Side-chain substitutions in a nanobody modeled against a Druskaviridae HNH domain endonuclease

A protein surface made largely of polar loops poses a chemical problem: a binder must displace water from charged side chains and exposed backbone, with little hydrophobic area to repay the cost. The site considered here, on an HNH domain endonuclease from Druskaviridae, combined such loops with a few nonpolar residues and part of a helix. The binder was a 118-residue nanobody (VHH). All structures and changes in binding came from computation, and none was measured.

Target sequence (possibly one domain of the protein): MGYERRDYGETWQEKREEALERDNYECRICGKGQSIVEPLHVHHVVKVKKFDDPDNAHTRDNLITLCKTHHRLVETGRIECPDPEAIDEVDVDDVLDY

Starting nanobody: QVQLQESGGGLVQAGGSLRLSCAGSGRTFSHAALAWFRQAPGKEREFVSSISWRGRYIVYRDSVKGRFTIARDNAANAVYLQMNSLKPEDTAVYYCAAQDPVTLNIYWGQGTQVTVSS

Here is the predicted structure of the unmutated complex.
Amino acid sequence: MGYERRDYGETWQEKREEALERDNYECRICGKGQSIVEPLHVHHVVKVKKFDDPDNAHTRDNLITLCKTHHRLVETGRIECPDPEAIDEVDVDDVLDY
Amino acid sequence: QVQLQESGGGLVQAGGSLRLSCAGSGRTFSHAALAWFRQAPGKEREFVSSISWRGRYIVYRDSVKGRFTIARDNAANAVYLQMNSLKPEDTAVYYCAAQDPVTLNIYWGQGTQVTVSS
């Protein structure tokens, strides 16, 4: 059991997994899944440091799954972060690469 | 614990085809990103292709694009690599890999030899 959790409290791994499951293990902006060369991020809309107890930061309305590209664009303020709880049905535009 | 086992390698003439399979066991195959890597003698292991858990995001190394096709069967805990129009430079040991989406740990198979003769 690593100490990655103590920067984010004791529940982070569990809450990260719950967010990934809600988001179908895909970026909520573009639908990209995880690849070994580009892992997914679970982004905090309100930063963990804004909470006295970091375990209070890991709520469903505060966590959203993003790919590396969109994670960076949201963090730099270049695009707005989507509402984590505004989830649509499965995207019908998904296709396998040729 | 987590075991990945490749199969389907062998000797084939240039222009031929092979289909590699990788069977997984354990929980980490669930929701994992799956990939194929290869390593030729004296070279670094290099990425070949990956497929996301739902199969919607697929990446190929440029040199295999259009010749190789990755697919997964989640019910069978398996990933495949269909290799067409094989070239001698495709000769390598091919490794299956799975990445746990929560921990980001990568699990590797033992490898299967692919040899393409001219």

Residues were numbered sequentially along each chain, not by an antibody scheme. In the starting model, the nanobody's three binding loops (CDR1 to CDR3) and nearby framework covered target Asn24 to Glu26 and Lys32 to Val37, while CDR3 also reached the helix around target Arg16. Each mutant was made from, and compared with, the best design up to that point, called the template.

The p.Tyr57Leu substitution altered a CDR2 tyrosine that lay against target Lys32, Gly33 and Ser35. The modeled complex suggested that it loosened binding, and the template was kept. The mutant could not be placed reliably on the target, so its contacts were unknown. A purely hydrocarbon side chain may have been a poor match for these polar surroundings.

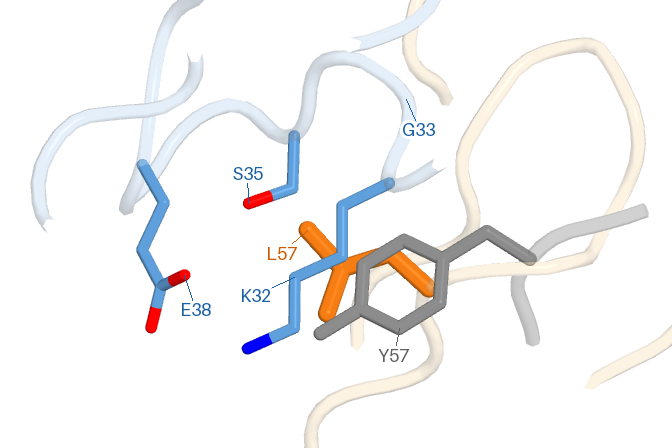
The p.Tyr57Leu site near target Lys32, Gly33, Ser35 and Glu38, with the old side chain gray, the new one orange and target residues blue, as in every close-up. Here and below, any dashes link polar atoms that lie close in one sampled model; a bond that most other predictions lack is treated as absent in the text.

The p.Ser50Asp mutant changed a CDR2 serine that only grazed target Ser35. According to the model, it likely enhanced binding, and it became the template. Asp50 rested against Ser35 and formed hydrogen bonds with that residue and the backbone of target Ile36. Binder Pro101 gained contact with target Gln34, although binder Arg54 lost its hydrogen bond to Asn24, Gln99 its backbone bond to Gln34, and Ile106 its contact with Ile36. The carboxylate probably reached donors that serine was too short to engage.

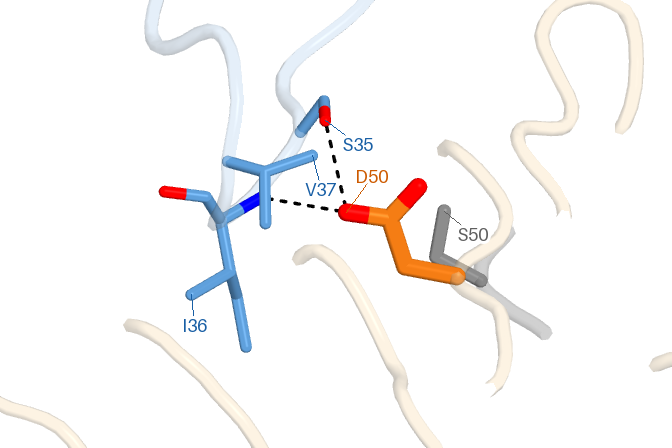
The p.Ser50Asp site with target Ser35, Ile36 and Val37.

In this template, binder Tyr57 touched target Lys32 and Ser35 and was hydrogen-bonded to Glu38. The p.Tyr57Gln mutant was set against it, and its predicted binding was superior, so the substitution was carried forward. Gln57 retained the Lys32 contact and the Glu38 bond, and binder Ile106 returned to target Ile36. A flexible, neutral amide seemed to suit a position between opposite charges, supplying a hydrogen bond without the ring's bulk.

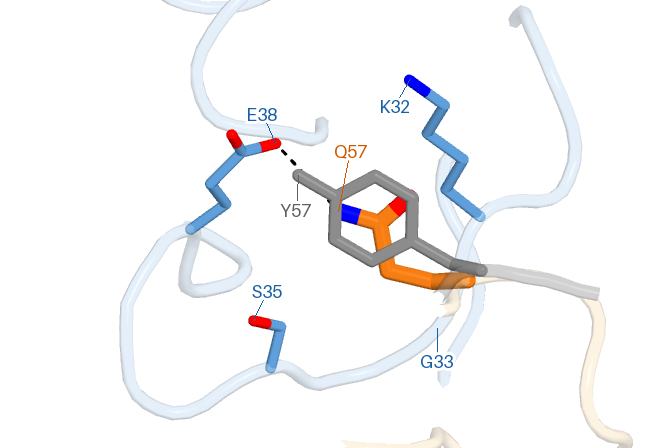
The p.Tyr57Gln site with target Lys32, Gly33, Ser35 and Glu38.

The p.Ser30Tyr substitution fell in CDR1, at a serine with no persistent target contact. The modeled complex indicated essentially unchanged binding, and serine was retained. Tyrosine also failed to engage the target, presumably because the position lay outside the interface.

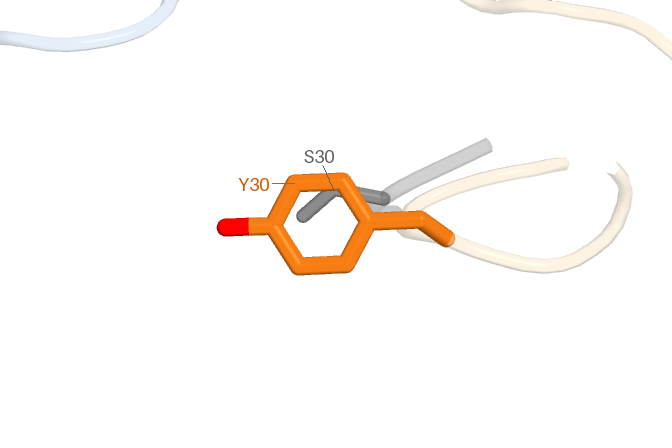
The p.Ser30Tyr site, with no target residue near enough to draw.

The p.Arg54Asn mutant replaced a CDR2 arginine that formed a salt bridge with target Glu26. The model indicated that binding was likely enhanced, and this mutant became the template. Asn54 hydrogen-bonded to the backbone of target Gly31, while the neighboring binder Trp53 gained contact with Asn24 and a hydrogen bond to the backbone of Tyr25. The shorter residue may have let the loop settle closer, which could outweigh a salt bridge weakened by exposure to water.

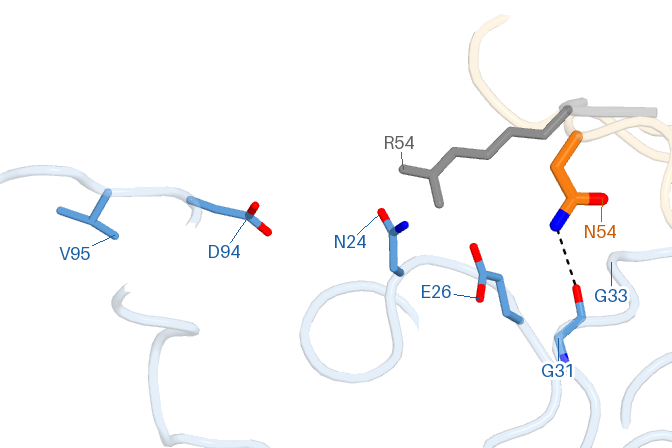
The p.Arg54Asn site with nearby target residues, including Asn24, Glu26, Gly31 and Gly33.

The p.Ser30Tyr substitution was then made in the new template, where binder Ser30 still had no regular partner. Predicted binding was indistinguishable from that of the template, which was kept. Tyr30 again made no lasting contact, so the change in CDR2 had apparently not brought this position into play.

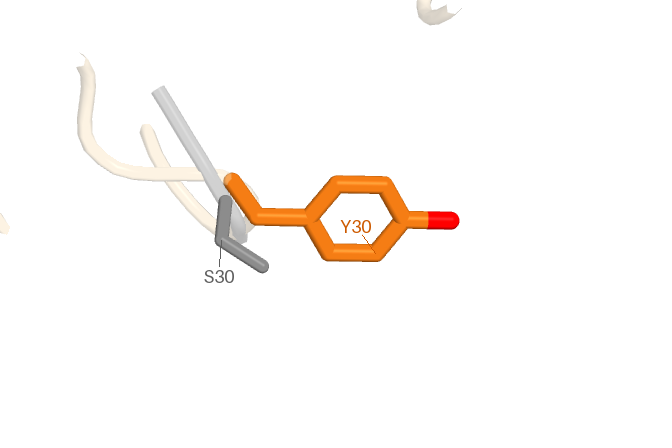
The p.Ser30Tyr site in the Asn54 template, with no target residue close enough to show.

The p.Asn54Gln substitution added a methylene to the binder residue bonded to the backbone of target Gly31. The modeled complex pointed to looser binding, and asparagine stayed. Gln54 lacked that bond and merely brushed target Glu26, and binder Trp53 lost its hold on Asn24 and the Tyr25 backbone. Since both glutamine and arginine were less favorable than asparagine, short reach appeared to matter more than the amide group alone.

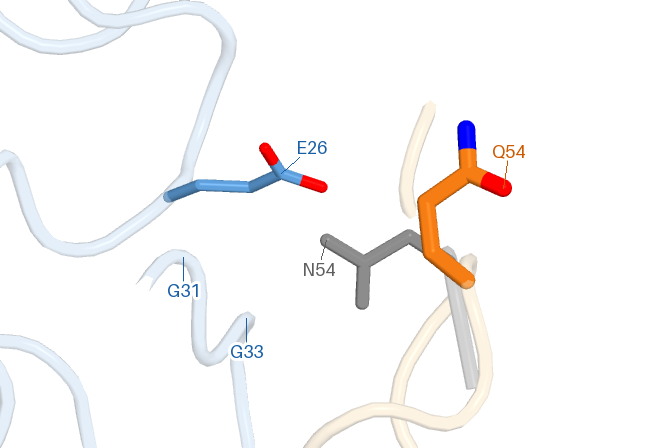
The p.Asn54Gln site with target Glu26, Gly31 and Gly33.

The p.Gln57Arg mutant altered the binder glutamine that now touched target Lys32 and Ser35 and hydrogen-bonded to Glu38. By the model's account, it likely diminished binding greatly, and it was not adopted. Arg57 formed a salt bridge with Glu38 but brought its positive charge close to Lys32. Binder Ala35 replaced Phe37 against target Ile36, while binder Val59 and Val102 lost contact with Glu38 and Tyr25, respectively. Repulsion and a shifted fit plausibly cost more than the ion pair returned.

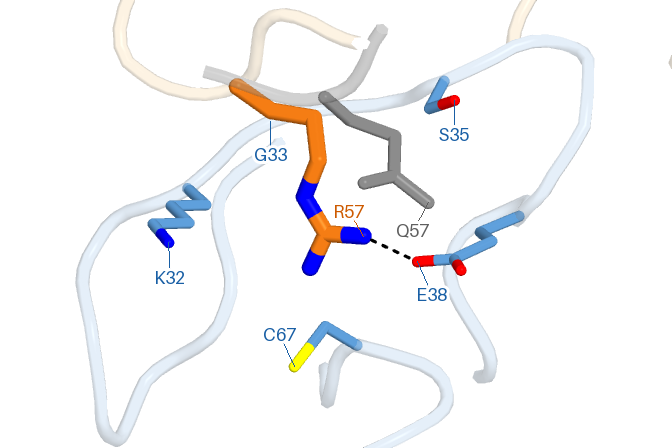
The p.Gln57Arg site with nearby target residues, including Lys32, Ser35 and Glu38.

The p.Val59Tyr substitution enlarged a CDR2 residue resting on target Val37 and Glu38. Set against the template, the mutant's computed binding was far inferior, and valine was kept. Tyr59 added contact with Ser35 and a hydrogen bond to Glu38, but binder Asp50 fitted less closely to Ser35, Val102 left Tyr25 and Ile106 left Ile36. The ring may have acted as a wedge, gaining local contacts at the expense of the wider interface.

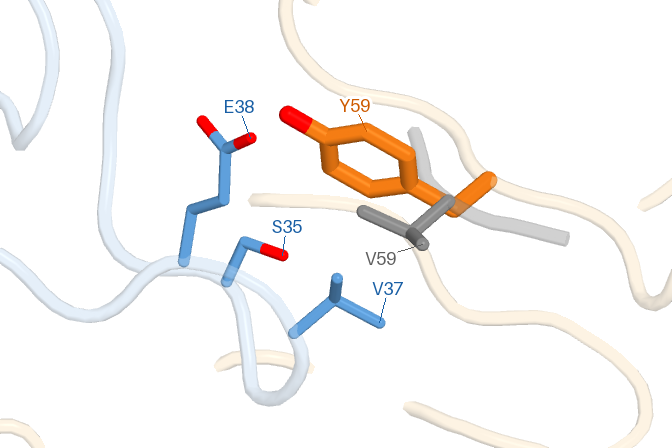
The p.Val59Tyr site with target Ser35, Val37 and Glu38.

The p.Thr28Ile mutant changed a CDR1 threonine that had no consistent contact with the target. The modeled complex suggested no appreciable change in binding, and the template stood. Isoleucine likewise stayed clear of the target, so its added hydrophobicity presumably had nothing to act on.

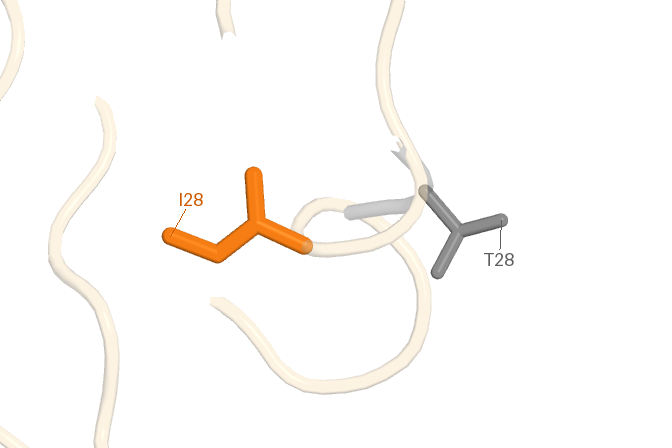
The p.Thr28Ile site, with the previous binder superimposed on the new pose and no target residue near enough to draw.

The p.Ala33Asp substitution affected a CDR1 alanine whose methyl group sat against target Gln34 and Ser35. The model indicated that binding was likely much diminished, and alanine was retained. No dependable bound arrangement emerged. The larger side chain may have crowded the target loop while burying a charge that had no partner.

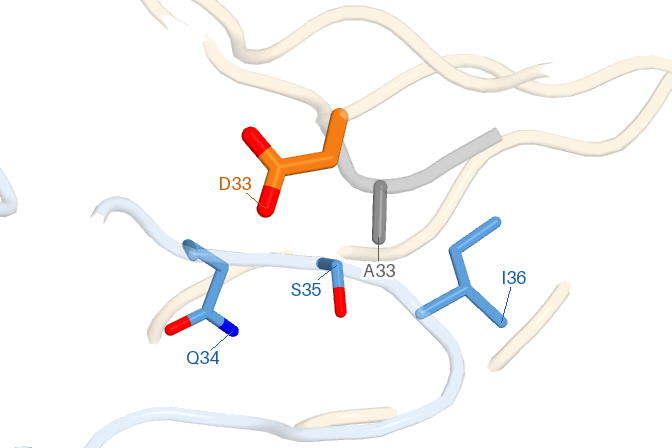
The p.Ala33Asp site with target Gln34, Ser35 and Ile36.

The p.Asp50Tyr mutant replaced the binder aspartate bonded to target Ser35 and the Ile36 backbone. Its predicted binding was far inferior to the template's, and it was set aside. The model did not settle on a trustworthy complex. A bulky phenol was probably unable to fit this space or reproduce the short carboxylate's hydrogen bonds.

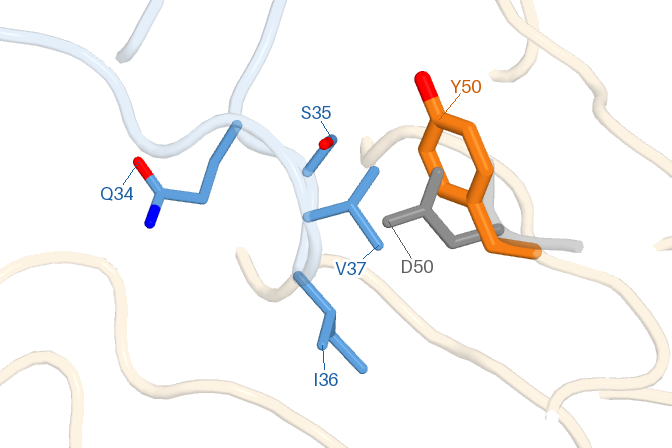
The p.Asp50Tyr site with target Gln34, Ser35, Ile36 and Val37.

The p.Ala33Ile substitution placed a branched hydrocarbon where binder Ala33 met target Gln34 and Ser35. The modeled complex suggested looser binding, and the template was unchanged. Ile33 kept those contacts and reached Ile36, and binder Gln57 gained contact with Gly33. However, binder Ser52 left Gly33, and Trp53 lost both Asn24 and its bond to the Tyr25 backbone. Together with the aspartate result, this implied that position 33 had little spare room, whatever the polarity.

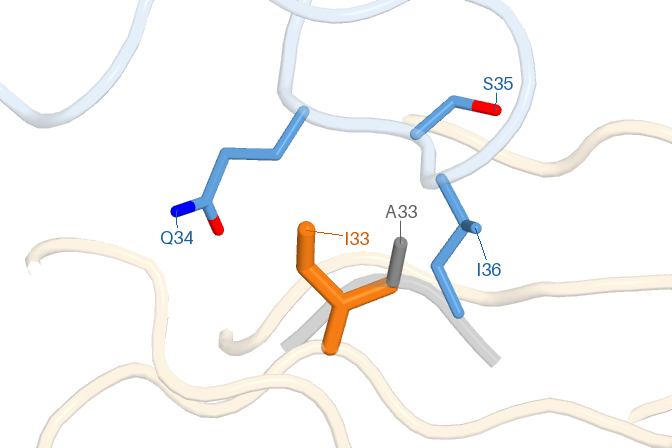
The p.Ala33Ile site with target Gln34, Ser35 and Ile36.

The p.Pro101Arg mutant altered a CDR3 proline that lay against target Tyr25 and Gln34 and made a backbone hydrogen bond to Arg16. According to the model, binding was likely diminished by a wide margin, and proline stayed. Arg101 touched and hydrogen-bonded to Tyr25 but lost Arg16 and Gln34. Binder Asp50 gained a bond to the Val37 backbone, whereas binder Val102 and Ile106 left Tyr25 and Ile36. Proline's ring may have held CDR3 in the shape needed to meet Arg16.

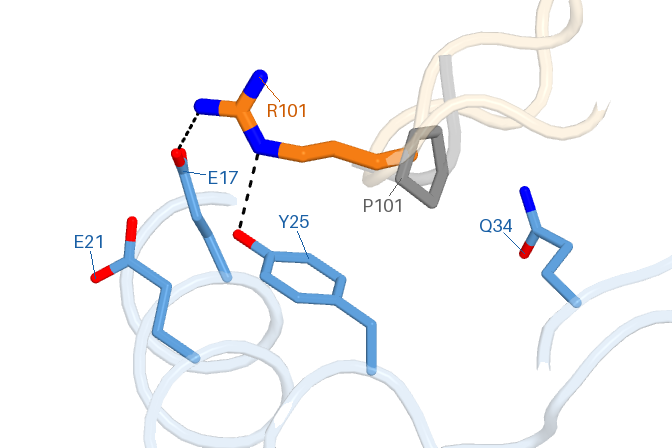
The p.Pro101Arg site with target Glu17, Glu21, Tyr25 and Gln34.

The p.Pro101Leu substitution put a nonpolar chain in place of the same proline, beside target Arg16, Tyr25 and Gln34. Computed binding was far inferior to that of the template, which was kept. The mutant's placement was too uncertain for contacts to be assigned. Hydrophobicity alone seemed insufficient, consistent with a need for proline's compact, constrained shape.

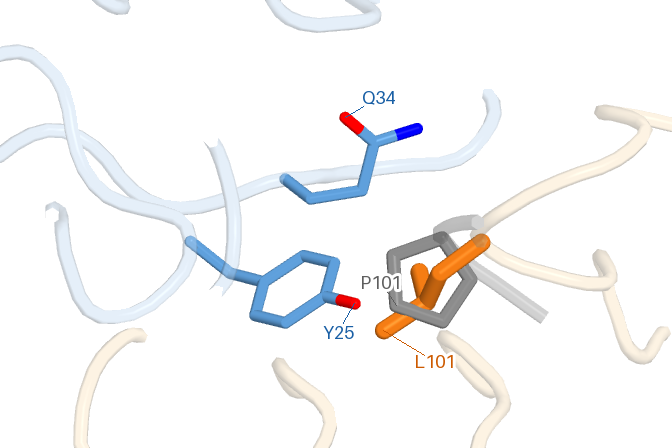
The p.Pro101Leu site with target Tyr25 and Gln34.

The p.Leu104Ser mutant shortened a CDR3 leucine that made only glancing contact with target Arg16 and Gln34. The modeled complex indicated looser binding, and leucine was retained. Ser104 had no stable target contact, although binder Gln57 gained a hydrogen bond to Lys32. The contacts did not readily explain the loss; leucine may have supported the CDR3 loop or sheltered the interface edge.

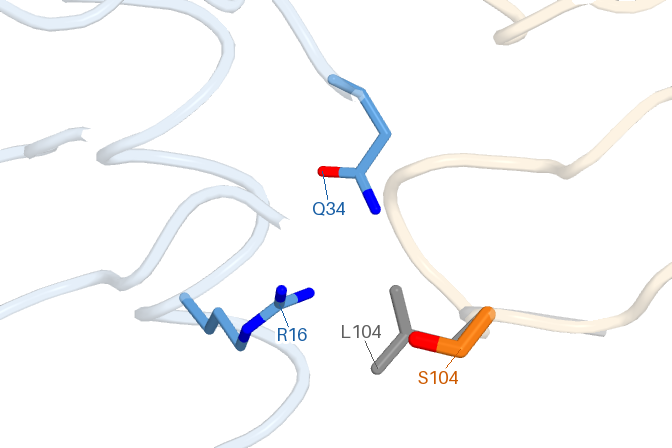
The p.Leu104Ser site with target Arg16 and Gln34.

The p.Arg56Lys substitution exchanged basic residues at a CDR2 position resting on target Gly31. The model indicated that it likely had no effect on binding, and arginine stayed. Lysine made the same contact, suggesting that the guanidinium group had no special role in this template.

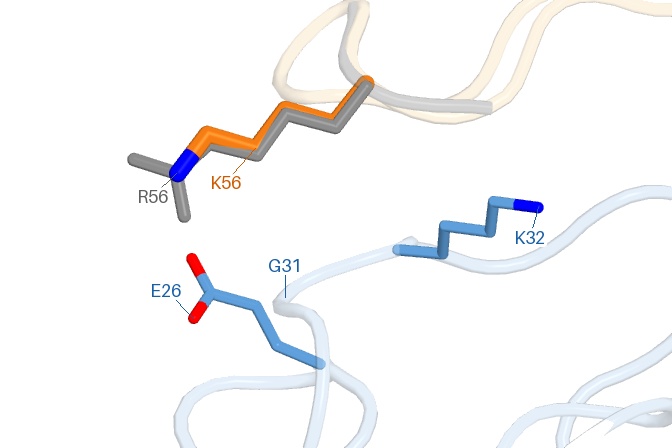
The p.Arg56Lys site with target Glu26, Gly31 and Lys32.

The p.Ile51Thr mutant changed a CDR2 isoleucine with no sustained target contact. Its predicted binding was indistinguishable from the template's, and it was not carried forward. Thr51 just reached target Gln34, while binder Val102 lost contact with Tyr25. Neither shift appeared large enough to matter.

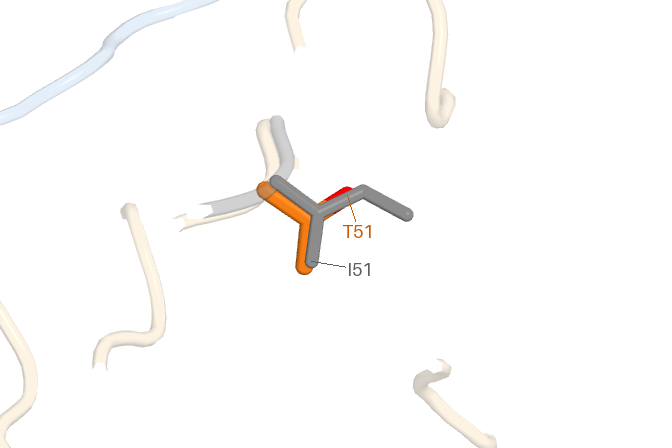
The p.Ile51Thr site, with no target residue close enough to be drawn.

The best design overall was p.Ser50Asp/p.Arg54Asn/p.Tyr57Gln, with all its substitutions in CDR2. Its interface was modeled with confidence, and its predicted binding was far better than that of the starting nanobody.

Final nanobody: QVQLQESGGGLVQAGGSLRLSCAGSGRTFSHAALAWFRQAPGKEREFVSDISWNGRQIVYRDSVKGRFTIARDNAANAVYLQMNSLKPEDTAVYYCAAQDPVTLNIYWGQGTQVTVSS

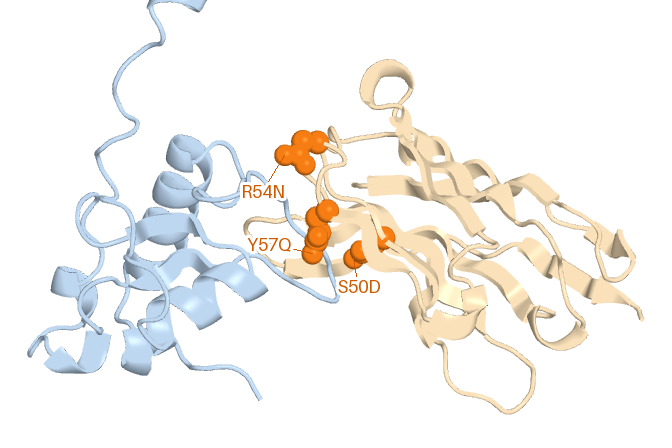
The whole final complex, with the target pale blue, the binder pale orange and the side chains that differ from the start as orange spheres.

Taken together, the predictions favored well-fitted polar residues along the target loop from Gly31 to Glu38. They called for a short carboxylate at binder position 50 for Ser35 and the Ile36 backbone, a short amide at 54 for the Gly31 backbone, and a neutral amide at 57 between Lys32 and Glu38. They also favored a small alanine at 33, a compact valine at 59, proline at 101 and leucine over serine at 104. Binder Trp53 beside target Asn24 and Tyr25, Gln99 at Gln34, Val102 at Arg16, and Phe37, Phe47 and Ile106 around Ile36 and Val37 also carried the modeled interface, although none was varied. Positions 28, 30, 51 and 56 tolerated the substitutions tried without predicted gain. The models argued against added bulk at 33, 50 or 59, a longer side chain at 54, leucine or a positive charge at 57, and any new local contact obtained by disturbing the fit of the surrounding loops.